# Antibody Fv mutants against a Bdellovibrio coiled coil domain-containing protein

The target was a coiled coil domain-containing protein from Bdellovibrio.

Target sequence: MKQILLSILLCFSLTAFATTKEEVQQKTSEAASAAAEYSKEQKEQFQKDMDAKLSSLKQEIADLKKSASEKTGEAQKEMKEKIKSLEAQQAELKKDLARLKKSSGKAWTEMKAGMSKAWDVLSQSYAKAKEEFKESK

Starting Fv: VH: EVQLVQSGAEVKKPGSSVKVSCKASGGRLKFYAISWVRQAPGQGLEWMGAISLLYDTINYAQKFQGRVTITADESTSTAYMELSSLRSEDTAVYYCARAGFYNFYLHYWGQGTLVTVSS VL: NFMLTQPHSVSESPGKTVTISCTRSSGNIGSNAVQWYQQRPGSAPTTVIYENSLRPSGVPDRFSGSIDSSSNSASLTISGLKTEDEADYYCQSYDSSTGSEIFGGGTKLTVL

The predicted pose of the binder on its target:
Amino acid sequence: MKQILLSILLCFSLTAFATTKEEVQQKTSEAASAAAEYSKEQKEQFQKDMDAKLSSLKQEIADLKKSASEKTGEAQKEMKEKIKSLEAQQAELKKDLARLKKSSGKAWTEMKAGMSKAWDVLSQSYAKAKEEFKESK
Amino acid sequence: EVQLVQSGAEVKKPGSSVKVSCKASGGRLKFYAISWVRQAPGQGLEWMGAISLLYDTINYAQKFQGRVTITADESTSTAYMELSSLRSEDTAVYYCARAGFYNFYLHYWGQGTLVTVSS
Amino acid sequence: NFMLTQPHSVSESPGKTVTISCTRSSGNIGSNAVQWYQQRPGSAPTTVIYENSLRPSGVPDRFSGSIDSSSNSASLTISGLKTEDEADYYCQSYDSSTGSEIFGGGTKLTVL
């Protein structure tokens, strides 16, 4: 594999490849229109906001994990698998944030766009899992 | 899917208070800011304030400082705006909007709540 | 707070292109992202441009946004004008010094 930055961008594109044709077209159009240059202040604010969101979500997943230990049988097993997936996604996005903080120029802009989309997916997956947990009693 | 659903229209007397609710769905209230923006008849949009549960911060427009109180209840995913000492000039449509991460853009808007202040 | 100044109204024919300006009174237009909202009569605003030039999902690519540091302004450009584009348009930015969201006065677009 070539450079890590190339692998990150390729992985995001491949992940989008697994989605619907409409979602891929939308993501491509948004990336093409997102060539804007960001100020130092805007970059720092995004990085701070993403860091805070990821840290808060990590704690929320940990709390959900504690609640899952109170279940038994198939319900507990299903919840543990969803929690493990959420933990992996949160940890991966945290690593991507560290790489973003070391990037600049167009690479920063493209990574920010990909991270924003990944966060939207992750936060919605968490909200859905939490709702399903309440329904399973 | 993100939705912001506000409480119904209200008719109030001068000197009273109004509390408008804004229920958010399609995501966690904790991860976003909620802004309150009003629009008097035939006028433009006027920012009143915003709350961020992520940072535990509240910002008020100077014009409304001392009369507006913005709160939120994470357990019900509901934000509130209370405006006290109402005057006829406070007659407006009151909007809540979910502010995005990235320099506070207002991406999803509630349907608006008409508050009429008349004697 | 800084101010954002917009023309009160603009008009143009269907199929043509219109540009709505948004001038920042102090500080640099590039310091904080600029948003544009469309509001049709009787409706809540909707976002047509965010972060200077980005379009939300569902907004046609004939809507475009830009900023210009030399004039300290942002612009919303609508090409291929349609009668459905007739609305009020607001620019908005953030004043970091006061923690305030600043709206322009609004522009009424008429498509004749």

All structures and changes in binding described here were predicted by computation, and none was measured.

## Light-chain loops and CDR-H3

The first mutant, L:N32Y with L:L54N, ranked far worse than the starting design (H: and L: mark the heavy and light chains, each numbered sequentially, and target residues have no prefix). L:N32 in CDR-L1 had only grazed Q42, while L:L54 in CDR-L2 had lain at the edge of S33, A34 and Y38. The mutant could not be placed reliably on the target. Such faint contacts did not explain so large a drop, and neither mutation could be singled out.

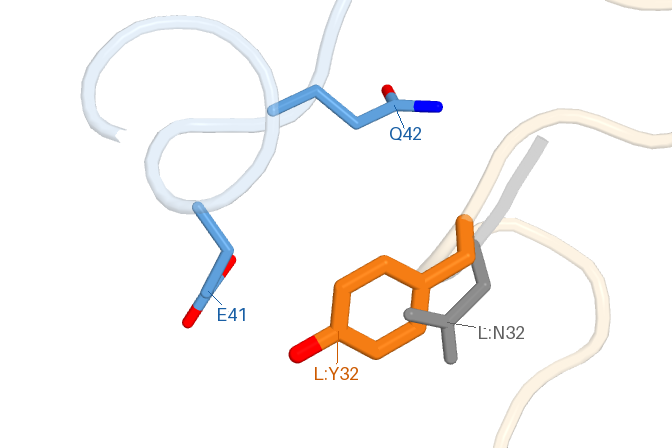
L:N32Y near E41 and Q42, overlaid on the earlier design's pose, with the old side chain gray, the new one orange and target residues blue. Dashes in these pictures mark polar contacts in a single prediction; the text goes by what most predictions agree on, which may be fewer bonds.

Combining H:N103S with L:S57R produced a mutant that greatly underperformed the start in silico. H:N103 in CDR-H3 had made marginal contact with Q42, and L:S57 had no lasting contact with the target. No dependable bound structure emerged, and the original contacts left the cause unclear.

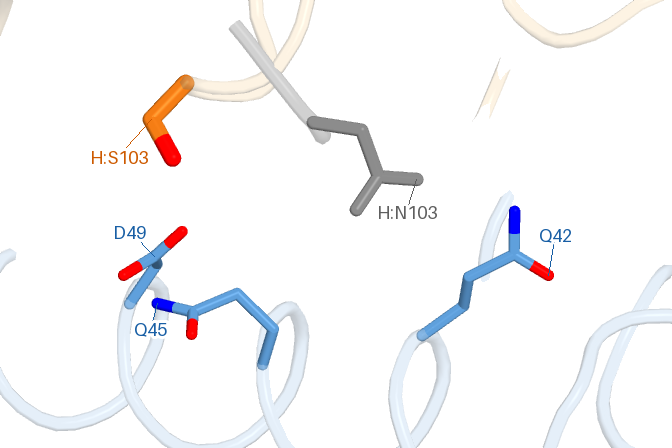
H:N103S superimposed on the earlier pose, with Q42, Q45 and D49.

L:E51S and L:R55L, both in CDR-L2, were together expected to reduce affinity sharply. L:E51 had formed a hydrogen bond to Y38 and a salt bridge with K112, whereas L:R55 had only brushed S29. The mutant's binding mode was uncertain. Serine lacks both the charge and the reach of glutamate, so loss of the L:E51 interactions was a plausible cause, although L:R55L may have contributed. The start remained the best design so far.

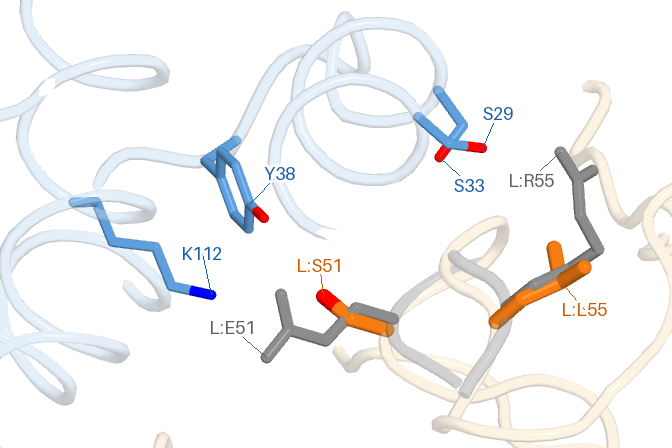
L:E51S and L:R55L on the earlier pose, with S29, S33, Y38 and K112.

## Heavy-chain loops around K53, E60 and W119

The CDR-H3 mutant carrying H:G100D and H:F104H ranked far better than the start and became the best design so far. Neither original residue had engaged the target steadily. H:D100 now formed a salt bridge with K53, despite lying near the like-charged D49, while H:H104 still made no stable contact.

Elsewhere, H:Y32 gained a hydrogen bond to W119, H:R28 packed against K130 and H:Y102 against Q45. The salt bridge from H:K30 to E60 and the backbone hydrogen bond between H:F31 and K53 were lost. Supplying a carboxylate beside K53, where glycine had offered no side chain, was a likely source of the gain, but the mutations were not tested separately. Both were carried forward.

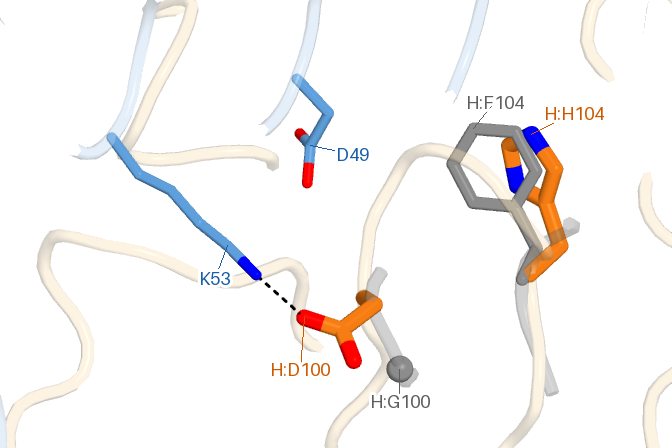
H:G100D and H:F104H, shown with D49 and K53.

Adding H:Y32P and L:S53D gave a mutant that ranked far below this new best design. H:Y32 in CDR-H1 had supplied the hydrogen bond to W119, while L:S53 had no persistent target partner. The complex could not be modelled with confidence. Proline cannot replace tyrosine's hydroxyl group and also restricts the backbone, which may have disturbed the loop, though an effect of the added light-chain charge could not be excluded.

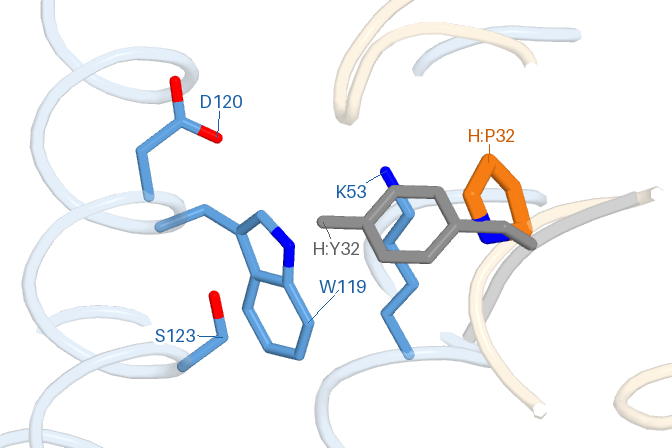
H:Y32P overlaid on the earlier pose, with K53, W119, D120 and S123.

With H:R28A and H:Y105S, the ranking was essentially unchanged. H:R28 in CDR-H1 had formed a salt bridge with E60 and rested against A127 and K130, close to the positive charge of the latter. Alanine instead contacted Y126, as H:F31 now did too. Position H:105 made no steady contact in either form. Relief of repulsion from K130, or the new packing, may have offset the lost salt bridge. Neither mutation was retained.

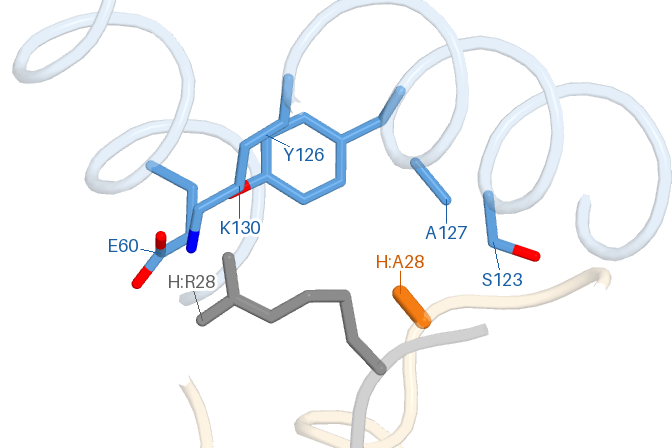
H:R28A with E60, S123, Y126, A127 and K130.

## H:Y102 and the surrounding loops

The H:R28P and H:Y102V mutant also performed on a par with the best design so far in silico. Proline gave up the E60 salt bridge and lay against S123 and A127. H:Y102 had packed against Q45, F46, D49 and K112 and hydrogen-bonded to K112. The smaller valine kept F46 and D49 and added a backbone hydrogen bond to D49. H:F31 also reached S123, and H:D100 was no longer close to the charge of D49. The contact from H:Y102 to K112 thus appeared replaceable, but the pair was not adopted.

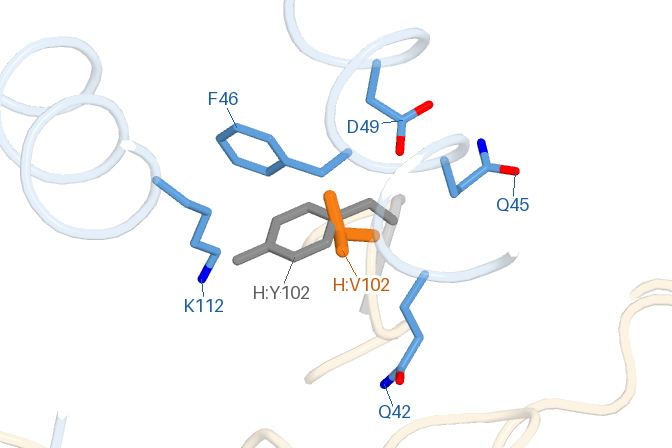
H:Y102V with Q42, Q45, F46, D49 and K112.

Pairing H:Y102L with L:E51Y was predicted to reduce affinity greatly. No reliable complex was obtained, so the new contacts were unknown. Valine had been tolerated at H:102, which made the other mutation the stronger suspect: a bulky, neutral tyrosine at L:51 could not preserve the salt bridge with K112. This reading agreed with the earlier L:E51S mutant, although neither comparison isolated the position.

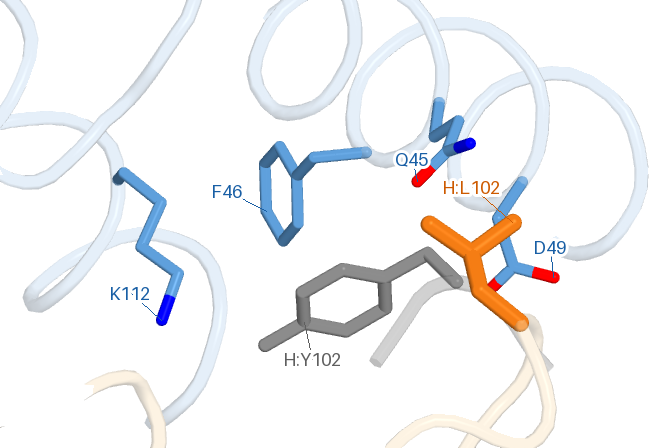
H:Y102L placed on the earlier pose, with Q45, F46, D49 and K112.

H:G26E together with H:Y102M ranked about level with the best design so far and was not kept. H:G26 had just reached Q124, and glutamate found no regular partner. Methionine lay along Q45, K48 and D49, without the former contacts to F46 and K112. H:D100 exchanged its salt bridge with K53 for a backbone hydrogen bond and lost its proximity to the D49 charge. H:F31 gained a backbone hydrogen bond to K53 and packing against E60. These gains and losses may have roughly cancelled.

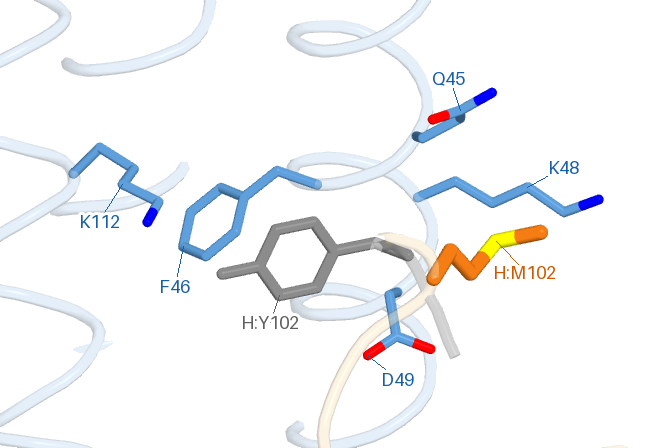
H:Y102M with Q45, F46, K48, D49 and K112.

H:R28A, this time combined with H:Y105T, left expected affinity about the same, and the best design so far stood. Alanine only skimmed S123 and A127, and threonine, like the tyrosine before it, had no sustained target contact. No new interactions appeared elsewhere, suggesting that the arginine, with both E60 and K130 nearby, gave little net benefit.

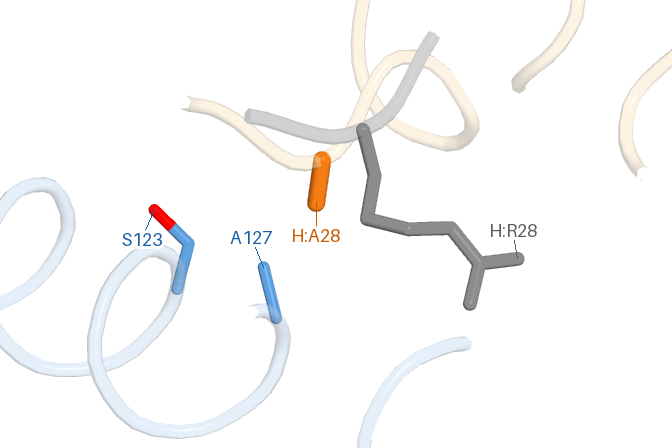
H:R28A with S123 and A127, the old binder superimposed on the new pose.

## CDR-L1 and CDR-H3 along Y38 to D49

A mutant with H:F101N and L:A33F outperformed the best design so far in silico and replaced it. Position H:101 made only glancing contact with D49, whether as phenylalanine or asparagine. In CDR-L1, L:A33 had scarcely reached Q42, but the phenylalanine packed against both Y38 and Q42. L:G30 also gained a backbone hydrogen bond to Q42, and H:F31 gained packing against E60. The aromatic ring probably filled space that a methyl group could not, although the contribution of H:F101N was unresolved. Both mutations were carried forward.

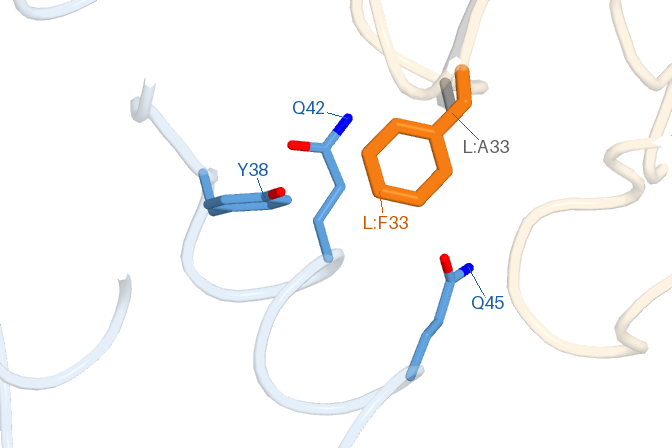
L:A33F with Y38, Q42 and Q45.

## CDR-H2 and CDR-H1 alongside H:Y102

H:L54Y with H:Y102D ranked far worse than the updated design. H:L54 in CDR-H2 had packed against A52 and K53. Tyrosine kept A52 but traded K53 for packing and a hydrogen bond with D49. Aspartate at H:102 retained the contacts with Q45, F46 and D49 and added a backbone hydrogen bond to D49, but brought a negative charge close to that residue.

H:Y55 gained a hydrogen bond to Q45, while packing was lost between H:Y55 and A52, H:F31 and E60, and H:R28 and A127. Repulsion at D49, already near H:D100, and the lost packing may have outweighed the new hydrogen bonds. The drop could not be assigned to either mutation alone.

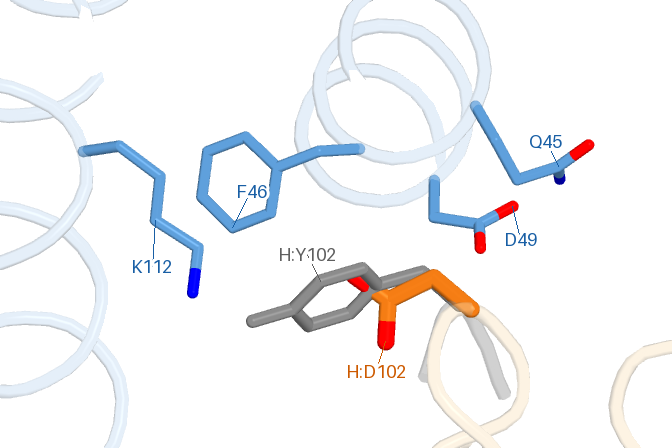
H:Y102D with Q45, F46, D49 and K112.

Little change in affinity was expected from H:G26S and H:Y102F, and they were not retained. Serine lost the slight contact with Q124, and H:R28 no longer rested on A127. Phenylalanine preserved the packing against Q45, F46 and D49 and also reached Y38, suggesting that the tyrosine hydroxyl was dispensable here.

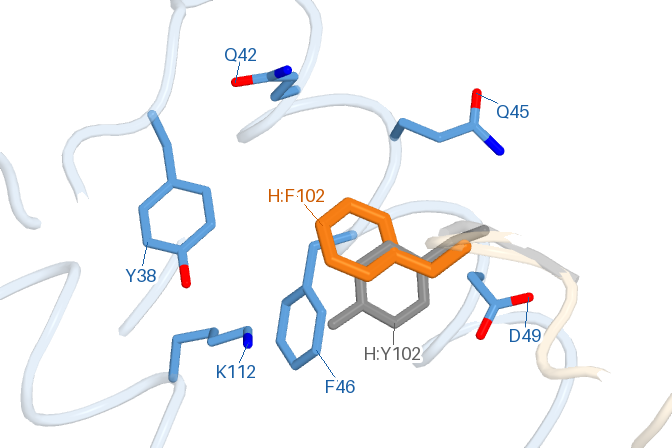
H:Y102F with Y38, Q42, Q45, F46, D49 and K112.

The combination of H:Y32H and H:Y102I underperformed the best design so far by a wide margin in silico. Histidine lost the hydrogen bond to W119 and made no stable contact in its place, whereas isoleucine maintained the packing against Q45, F46 and D49. Contacts from H:R28 to Y126 and from H:F31 to E60 also disappeared. The losses clustered in CDR-H1 and, together with the H:Y32P mutant, pointed to H:Y32 as important, though a cost from isoleucine remained possible.

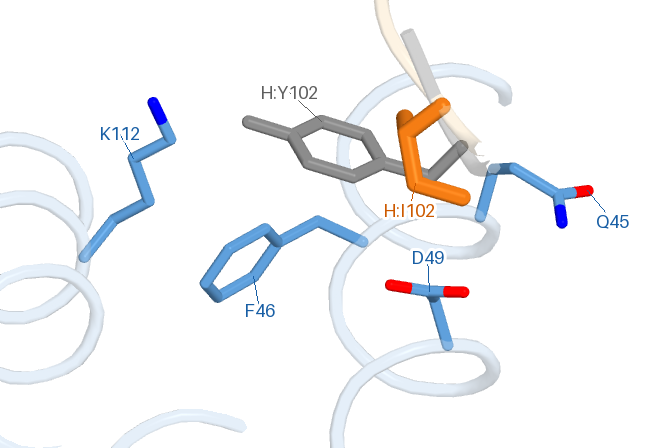
H:Y102I with Q45, F46, D49 and K112.

## The interface as a whole

The best design overall carried H:G100D, H:F101N, H:F104H and L:A33F. It ranked far better than the start, and its interface was predicted with confidence.

Best design: VH: EVQLVQSGAEVKKPGSSVKVSCKASGGRLKFYAISWVRQAPGQGLEWMGAISLLYDTINYAQKFQGRVTITADESTSTAYMELSSLRSEDTAVYYCARADNYNHYLHYWGQGTLVTVSS VL: NFMLTQPHSVSESPGKTVTISCTRSSGNIGSNFVQWYQQRPGSAPTTVIYENSLRPSGVPDRFSGSIDSSSNSASLTISGLKTEDEADYYCQSYDSSTGSEIFGGGTKLTVL

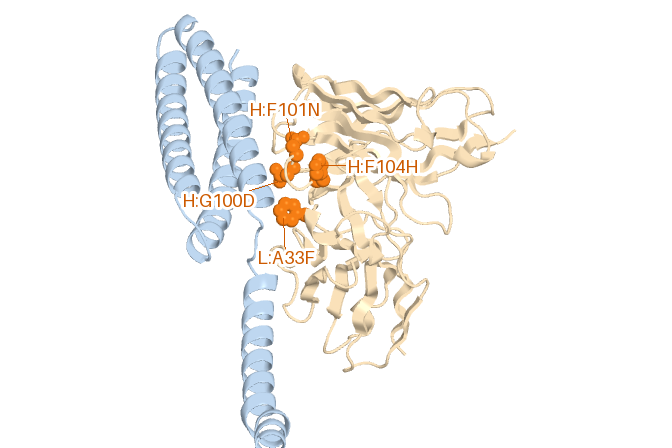
The whole final complex, with the target pale blue, the binder pale orange and side chains that differ from the start as orange spheres.

Because mutations came in pairs, the preferences at single positions were inferences. The predictions favored an acidic residue at H:100 facing K53 and an aromatic ring at L:33 against Y38 and Q42. They also favored keeping glutamate at L:51 for Y38 and K112, and tyrosine at H:32 for W119. H:F31 packed against S56, L57, E60 and W119, and H:Y55 hydrogen-bonded to D49, although neither was varied.

At H:102, an uncharged aromatic or hydrophobic side chain suited the surface around Q45, F46 and D49. Tyrosine, phenylalanine, methionine and valine were all compatible with a similar rank, while leucine and isoleucine appeared only in much poorer mutants. H:26, H:28 and H:105 tolerated the substitutions tried.

The predictions argued against replacing L:E51 or H:Y32, and against combining another negative charge beside D49 with a larger residue at H:54, where leucine fitted against A52 and K53. They also favored caution at the rim of the interface, since paired changes at L:32 and L:54, or at H:103 and L:57, ranked far worse even though the original residues had made little or no contact.